Designing a minibinder against a 4Fe-4S Wbl-type protein

The target is a 4Fe-4S Wbl-type domain-containing protein from Actinomycetes, and the sequence used here may represent just one domain of it. The binding site is mostly helical, with nonpolar side chains lying beside charged ones. The binder is a helical miniprotein of 69 residues.

Target sequence: MRAPAKNPCGTCPYRTDVPAGVWHPEEYAKLPPFDRDTASQPPGLFLCHQQDQRVCAGWAGCHDMEESLGVRVAALTGVAEDVIEAVLDYVSPVPLFASGEEAARHGMSGVEEPPDPARKAIDNLTRKRQARLQREQDSDSTH

Starting binder sequence: NPLLDFILKYSDKEIKEMSDEEAEKEIKKIEETSDDEVIEVFKSLGTDYTLEEVKEFKKNFKKFVKNFR

The predicted pose of the binder on its target:
């Protein structure tokens, strides 16, 4: 498990400056549950879609991580102390939405007719996903 | 369940601020909680522990509370 990056990723739904409609509606639906009181939150960390096993910086910056059930469970289940401390102390250098609900509402506003910046971001993510799948196929051993 | 109460009551930063007396009190509550009750708490949080893993957790919990401070 890796600490949040300095900056939220360029397609992070929590950033106020990212285009609406970059993610599928099902991905936006994952954001509001983390706004709940600790006992009602998902018990896991929200991970970056672009970087392997990295805590999402936008998620960490948008919420009070001291009230995160996922962070408390992670600390008790073997996530490194330095990673937990980095999550608890994270402050975003860029503006974020006030909640996962606001981030999801913004993201959903562009899903049906993505603006040109969102279309470019979607095309780039699609290309990266296809390249990753091709590498996985090429590296798959015949046994 | 004392483990679930602990998880919901204390943030990781609040654990750092516990007095020695408070910390020992919570450690005793967890040690006195049955292994099956601990398994049930972690299952409800999406973690399937074996009996052996729960015993290891209880050792690590003591170290965690004492050393994280």
């Amino acid at each position: 498990m890796r600490a949040p990056a300095k900056n939220p990723c360029g397609t992070c739904p929590y950033r106020t400056d990212v285009p609406a409609g970059v993610w599928h509606p099902e991905e936006y639906a994952k954001l509001p549950p983390f706004d709940r009181d600790t006992a009602s939150q998902p018990p896991g960390l929200f991970l970056c879609h672009q970087q392997d096993q990295r805590v999402c910086a936008g998620w960490a910056g948008c919420h009070d991580m001291e009230e995160s059930l996922g962070v408390r469970v992670a600390a008790l289940t073997g996530v490194a102390e330095d990673v937990i401390e980095a999550v608890l102390d994270y402050v975003s250098p860029v503006p974020l939405f006030a909640s996962g609900e606001e981030a999801a509402r913004h993201g959903m506003s562009g899903v049906e007719e993505p603006p040109d910046p969102a279309r470019k971001a979607i095309d780039n993510l699609t290309r990266k996903r296809q390249a990753r799948l091709q590498r996985e196929q090429d590296s798959d051993s015949t046994h | 369940n004392p483990l679930l109460d602990f998880i919901l009551k204390y943030s990781d930063k609040e654990i750092k601020e516990m007095s020695d007396e408070e910390a020992e009190k919570e450690i005793k509550k967890i040690e006195e909680t049955s292994d099956d009750e601990v398994i049930e708490v972690f299952k409800s949080l999406g973690t399937d522990y074996t009996l052996e893993e729960v015993k290891e957790f209880k050792k690590n919990f003591k170290k965690f509370v004492k050393n994280f401070r």

On the target, the site includes a largely nonpolar stretch (Leu69, Val73, Ala75, Leu76 and Thr77) interrupted by Arg72. The acidic Glu66, Glu81, Glu85 and Asp89 lie near Ile84 and Leu88, while Thr38, Ala39 and Pro43 come from earlier in the chain.

All structures here are models, and every binding outcome is predicted from them rather than measured. Each round makes one or two substitutions in the binder and compares the result with the reference, the best design up to that point.

1. What does Lys16Phe do in the binder's second helix, where the lysine only grazes the target's Glu85? The variant ranks far worse, and the model cannot place it reliably on the target. A positive side chain probably suits this acidic neighborhood much better than an aromatic ring, even when its direct contact is slight.

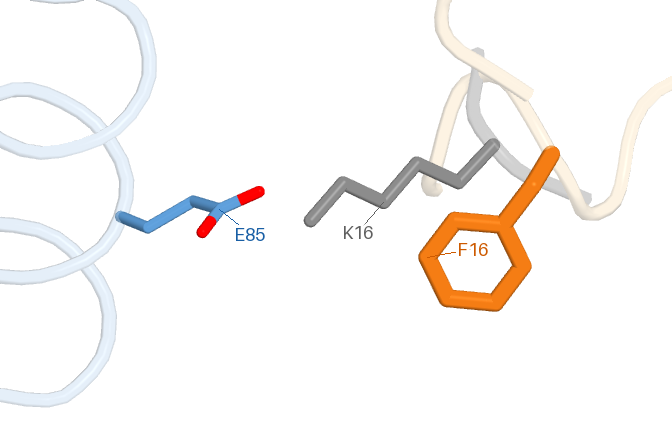
Lys16Phe near target Glu85, with the variant laid onto the reference pose, the old side chain in gray, the new one in orange and target residues in blue. Each close-up shows one of several predicted models, with close polar atoms joined by dashes; some don't hold up in repeat predictions, and the text doesn't count them.

2. How does the pair Leu8Asp + Asp12Leu fare? Leu8, in the first helix, rests on the target's Ala39 and hydrogen bonds through the backbone to Arg72, while Asp12, in the second, meets target Leu88. The ranking hardly moves, so the reference stays. Asp8 keeps the backbone bond but leaves Ala39, and binder Leu45 loses target Leu69. Leu12 touches Ala75 and Leu88 and forms a backbone hydrogen bond to Glu66. Gains and losses may cancel, though the two substitutions cannot be judged separately.

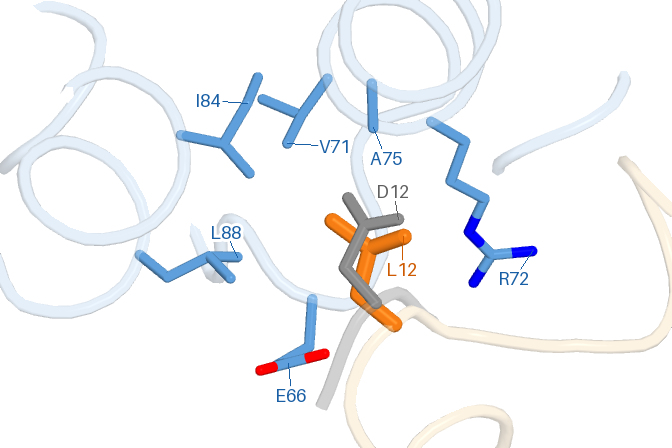
Asp12Leu among target Glu66, Val71, Arg72, Ala75, Ile84 and Leu88.

3. What about Leu8Ile alone, at the residue that meets the target's Ala39 and Arg72? It ranks about the same and is not kept. Isoleucine preserves both interactions, although binder Leu45 again loses target Leu69. A nonpolar side chain of equal size seems an adequate stand-in.

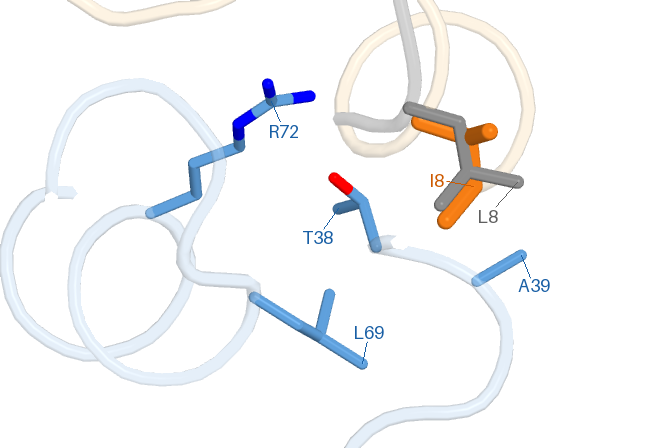
Leu8Ile beside target Thr38, Ala39, Leu69 and Arg72.

4. Tyr10 sits in the loop after the binder's first helix and just brushes the target's Arg72, so what follows from Tyr10Ala? The design ranks far worse, with no dependable bound arrangement. So light a contact does not explain the drop. The ring may instead support the shape of the binder's own loop.

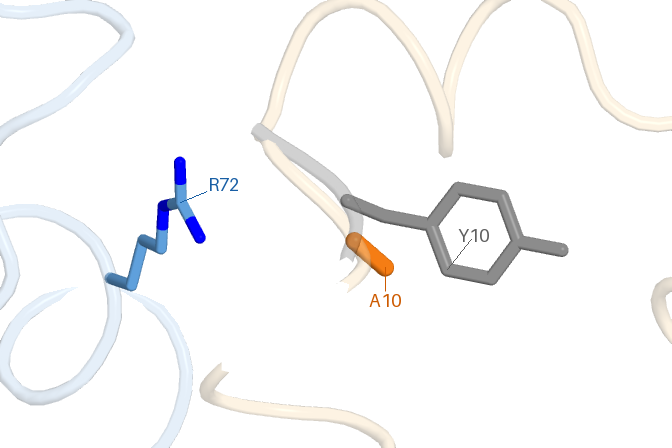
Tyr10Ala next to target Arg72.

5. What comes of Lys13Arg in the second helix, where the lysine makes only glancing contact with the target's Glu66? This variant ranks better and becomes the reference. Arg13 lies against Glu66 and Leu88 and forms a salt bridge with Asp89. Arginine's longer reach and broad, charged tip probably let it cross the nonpolar leucine and still meet an acid.

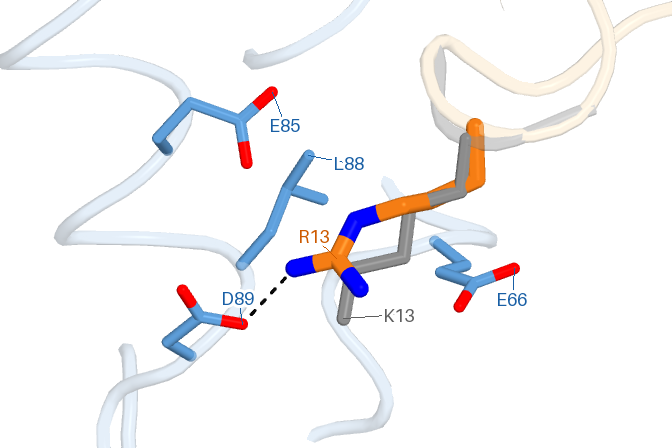
Lys13Arg with target Glu66, Glu85, Leu88 and Asp89.

6. How does Arg13Met compare, replacing the side chain that touches the target's Glu66 and Leu88 and pairs with Asp89? It ranks far worse, and no trustworthy complex emerges. Methionine is long and flexible but cannot form a salt bridge, which suggests that length alone is not enough among these acids.

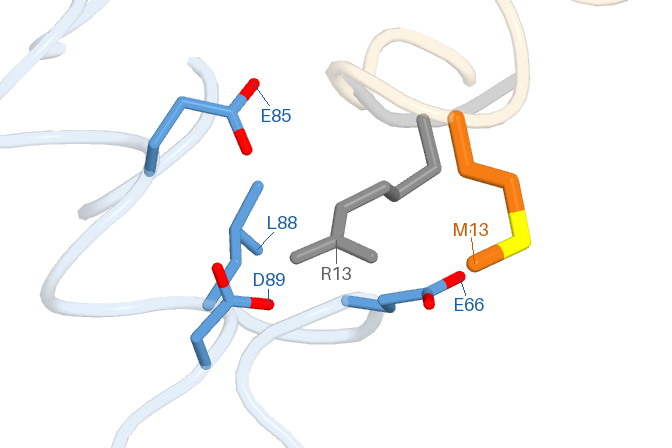
Arg13Met laid onto the reference pose, near target Glu66, Glu85, Leu88 and Asp89.

7. Phe57, in the binder's fifth helix, presses against the target's Leu76. What is the effect of Phe57Val? The ranking is far worse, and the binder's position becomes uncertain. Valine is nonpolar too, but it is probably too short to cover Leu76 or to fill the ring's space within the binder.

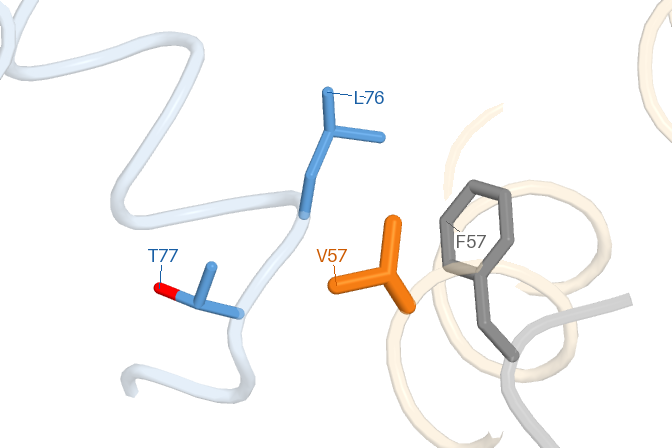
Phe57Val beside target Leu76 and Thr77.

8. Where does Leu8Val leave the design, given the leucine's contacts with target Ala39 and Arg72? It ranks worse. Val8 keeps both interactions, and binder Leu45 loses target Leu69, just as with isoleucine, which cost nothing overall. The contacts therefore do not account for the difference.

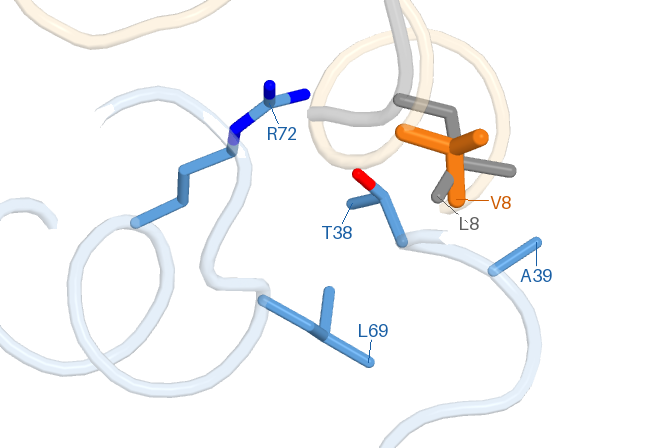
Leu8Val with target Thr38, Ala39, Leu69 and Arg72.

9. What happens with Tyr10Pro, at the loop residue that lightly touches the target's Arg72? This design ranks far worse and lacks a credible docked position. Proline restricts the backbone, but alanine fared as poorly, so losing the tyrosine side chain is the likelier shared cause.

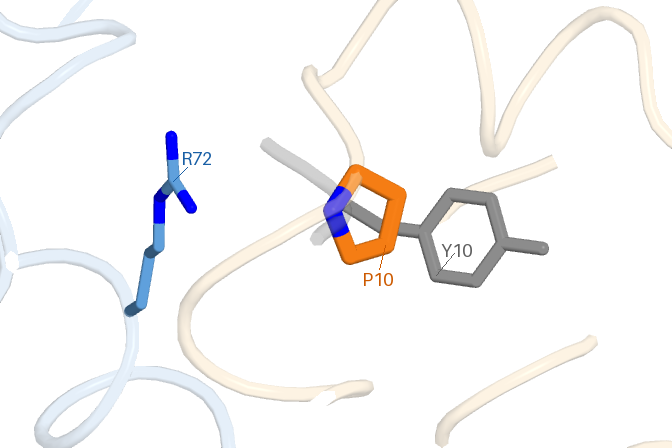
Tyr10Pro laid onto the reference pose, next to target Arg72.

10. Ile7, in the first helix, contacts the target's Leu76 and makes a backbone hydrogen bond to Arg72. How does Ile7Ser perform? It ranks far worse, and the model settles on no convincing complex. Serine could in principle keep the backbone bond, so the likely loss is the nonpolar bulk against Leu76.

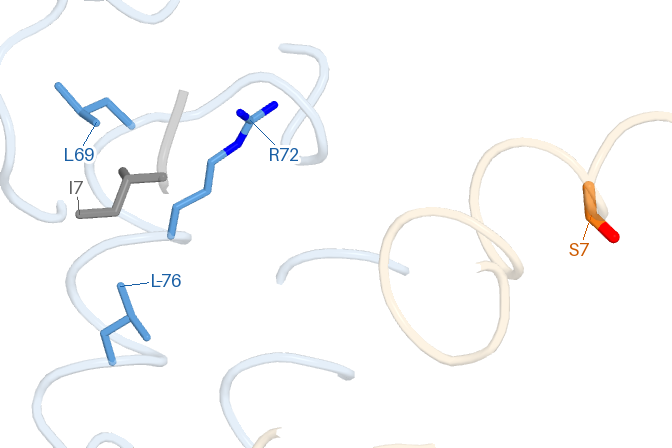
Ile7Ser laid onto the reference pose, with target Leu69, Arg72 and Leu76.

11. What results from Arg13Glu + Phe64Leu? Arg13 touches the target's Glu66 and Leu88 and pairs with Asp89, while Phe64, in the fifth helix, covers Ala75 and Leu76. The combination ranks worse. Glu13 still meets Glu66, but loses Leu88 and the salt bridge and brings a negative charge close to Glu85. Leu64 retains only Leu76. Repulsion and reduced nonpolar contact could both contribute.

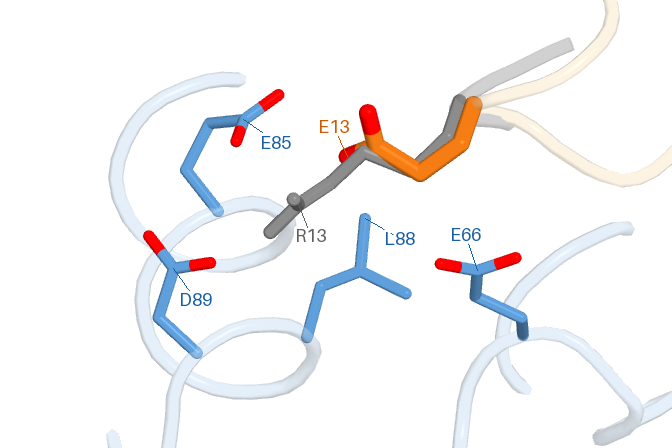
Arg13Glu facing target Glu66, Glu85, Leu88 and Asp89.

12. How do two tyrosines fare, in Asp12Tyr + Phe64Tyr? In the current reference, Asp12 only skims the target's Val71, Arg72, Ala75, Ile84 and Leu88, and Phe64 rests on Ala75 and Leu76. The pair ranks better, and both substitutions are carried forward. Tyr12 spreads across Ala75, Ile84, Glu85 and Leu88 and hydrogen bonds to Glu85, while binder Leu8 picks up target Thr38. Tyr64 holds no consistent target contact. A ring with a polar tip plausibly suits the mixed surface opposite position 12, but this round cannot divide the credit.

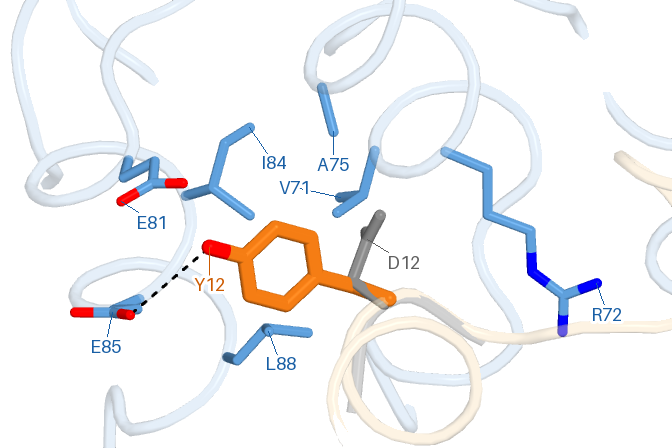
Asp12Tyr amid target Val71, Arg72, Ala75, Glu81, Ile84, Glu85 and Leu88.

13. What does Arg13Glu + Phe61Tyr bring? Arg13 now forms salt bridges with the target's Glu66 and Asp89 and lies along Leu88, and Phe61, in the fifth helix, touches Leu76. The variant ranks far worse. Glu13 sits against the like-charged Glu66, whereas Tyr61 keeps the Leu76 contact. Binder Leu8 also loses target Thr38, and Leu45 loses Val73. Charge reversal is the natural suspect, although the added hydroxyl at position 61 may share responsibility.

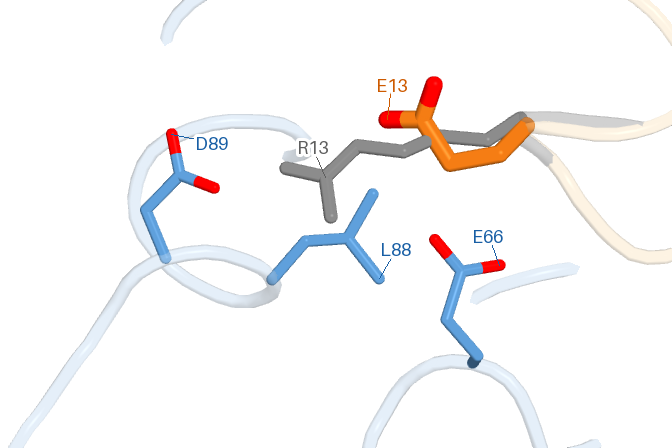
Arg13Glu with target Glu66, Leu88 and Asp89.

14. Phe42 in the binder's fourth helix and Tyr49 in the following loop both lean on the target's Thr77. What is the outcome of Phe42Asn + Tyr49Asn? Together they rank far worse. Neither asparagine keeps a lasting contact with the target. Small polar side chains probably cannot replace the rings around Thr77, though which loss matters more is unknown.

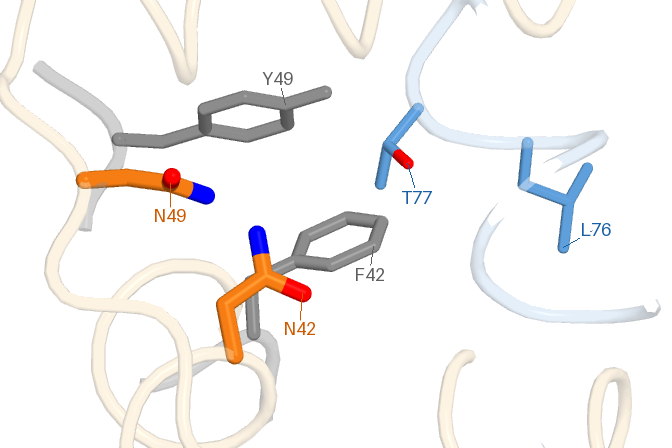
Phe42Asn + Tyr49Asn near target Leu76 and Thr77.

15. How does Tyr12Leu rank, when the tyrosine covers the target's Ala75, Ile84, Glu85 and Leu88 and hydrogen bonds to Glu85? It ranks worse. Leu12 holds Ala75 and Leu88 but gives up Ile84 and Glu85. Elsewhere, binder Leu8 loses target Thr38, Ser11 loses a hydrogen bond to Glu66, and Arg13 fits less closely against Glu66. This single substitution shows that Tyr12 matters in its own right, probably through both its breadth and its hydroxyl.

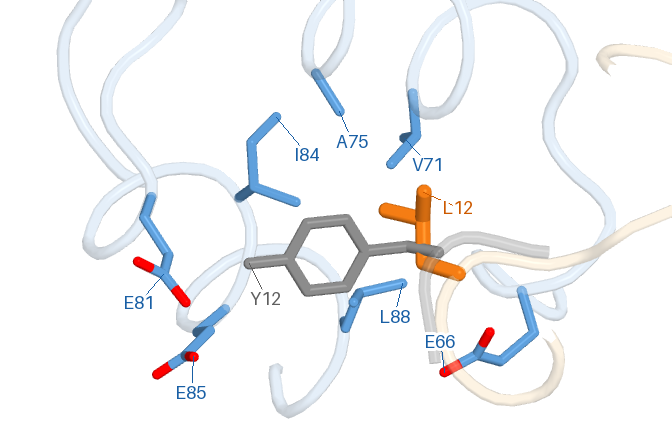
Tyr12Leu among target Glu66, Val71, Ala75, Glu81, Ile84, Glu85 and Leu88.

16. What follows from Ile7Gln + Arg13Lys? Ile7 meets the target's Leu76 and bonds through the backbone to Arg72, while Arg13 touches Leu88 and bridges to Glu66 and Asp89. The result ranks far worse. Gln7 keeps the backbone bond but trades Leu76 for Val73, and Lys13 retains only its interactions with Glu66. Other contacts rearrange: binder Leu3 gains target Leu76, Phe57 replaces Phe42 on Thr77, Ser11 eases off Glu66, and Tyr12 leaves Ala75 and bonds to Glu81. Earlier rounds suggest that either substitution could be costly.

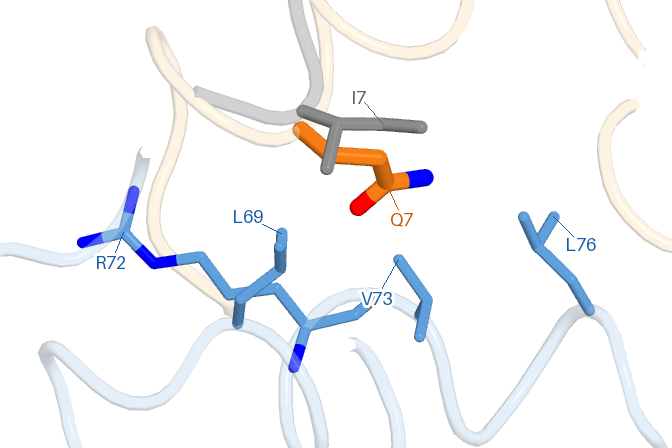
Ile7Gln beside target Leu69, Arg72, Val73 and Leu76.

17. Does Ile7Leu make a difference at the residue that touches the target's Leu76 and bonds to Arg72? The design ranks worse. Leu7 keeps both interactions and also nestles against Arg72 and Val73, but binder Phe57 loses target Leu76. Leucine's different branching may disturb the fit around Leu76, a reminder that added contacts at one position need not improve the whole.

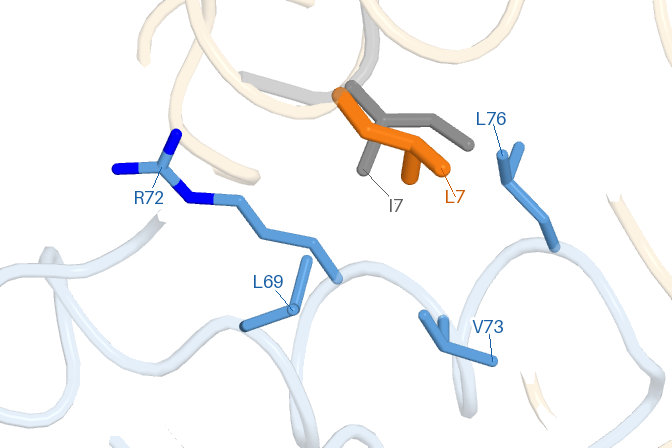
Ile7Leu with target Leu69, Arg72, Val73 and Leu76.

18. What does Leu8Ile do in the present reference, where the leucine reaches the target's Thr38 as well as Ala39 and Arg72? The ranking is essentially unchanged, and leucine stays. Ile8 keeps Ala39 and the backbone bond to Arg72 but lets go of Thr38, so that contact appears to count for little.

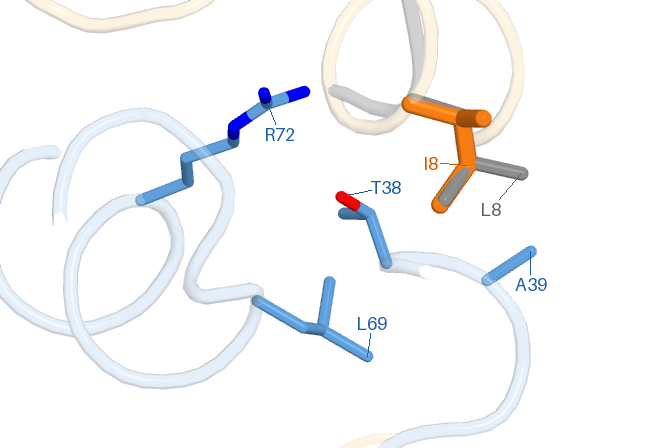
Leu8Ile near target Thr38, Ala39, Leu69 and Arg72.

19. Thr47, in the loop after the binder's fourth helix, is only loosely in touch with the target's Val73 and Thr77. What comes of Thr47Val? It ranks better and becomes the reference. Val47 settles against Thr77. Exchanging a hydroxyl for a methyl group keeps the shape of the side chain and probably completes the nonpolar surface formed with binder Phe42 and Tyr49.

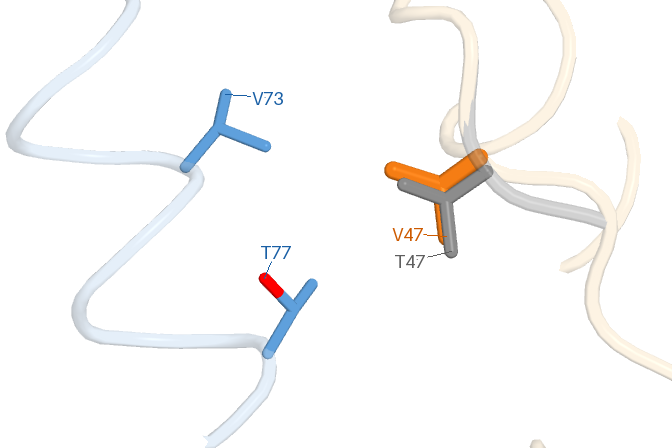
Thr47Val next to target Val73 and Thr77.

The best design overall carries Asp12Tyr + Lys13Arg + Thr47Val + Phe64Tyr. It ranks far better than the starting binder, and its interface is predicted with confidence. In this model, binder Lys16 forms salt bridges with target Glu81 and Glu85, Tyr10 makes a backbone hydrogen bond to Arg72, and Tyr64 touches Leu76.

Final binder sequence: NPLLDFILKYSYREIKEMSDEEAEKEIKKIEETSDDEVIEVFKSLGVDYTLEEVKEFKKNFKKYVKNFR

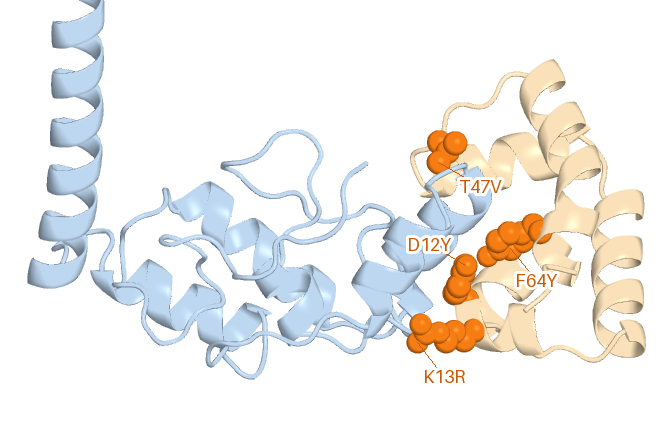
The whole final complex, with the target in pale blue, the binder in pale orange and the side chains that differ from the start as orange spheres.

What does this target want from a binder? The predictions favor close nonpolar cover for the target's Leu76 and Thr77. Against Leu76, that means isoleucine at binder position 7, where even leucine falls short, and phenylalanine at 57, accompanied by the rings at 61 and 64. Around Thr77, it means valine at 47 and aromatic side chains at 42 and 49, although those two were tested only together. Binder Leu45 contacts target Pro43, Leu69 and Val73 but was never varied.

On the acidic side of the site, the predictions favor arginine at binder position 13, reaching target Glu66 and Asp89, and lysine at 16, facing Glu81 and Glu85. Position 12 does best with tyrosine, which can both cover the target's Ile84 and Leu88 and hydrogen bond to Glu85. Binder residues 7, 8 and 10 hold target Arg72 through backbone hydrogen bonds. Position 8 accepts leucine or isoleucine, with valine ranking lower, while position 10 appears to need its tyrosine.

The predictions argue against removing or reversing the positive charges that face the target's acids, against small or polar replacements around Leu76 and Thr77, and against assuming that a residue with little direct contact is free to change.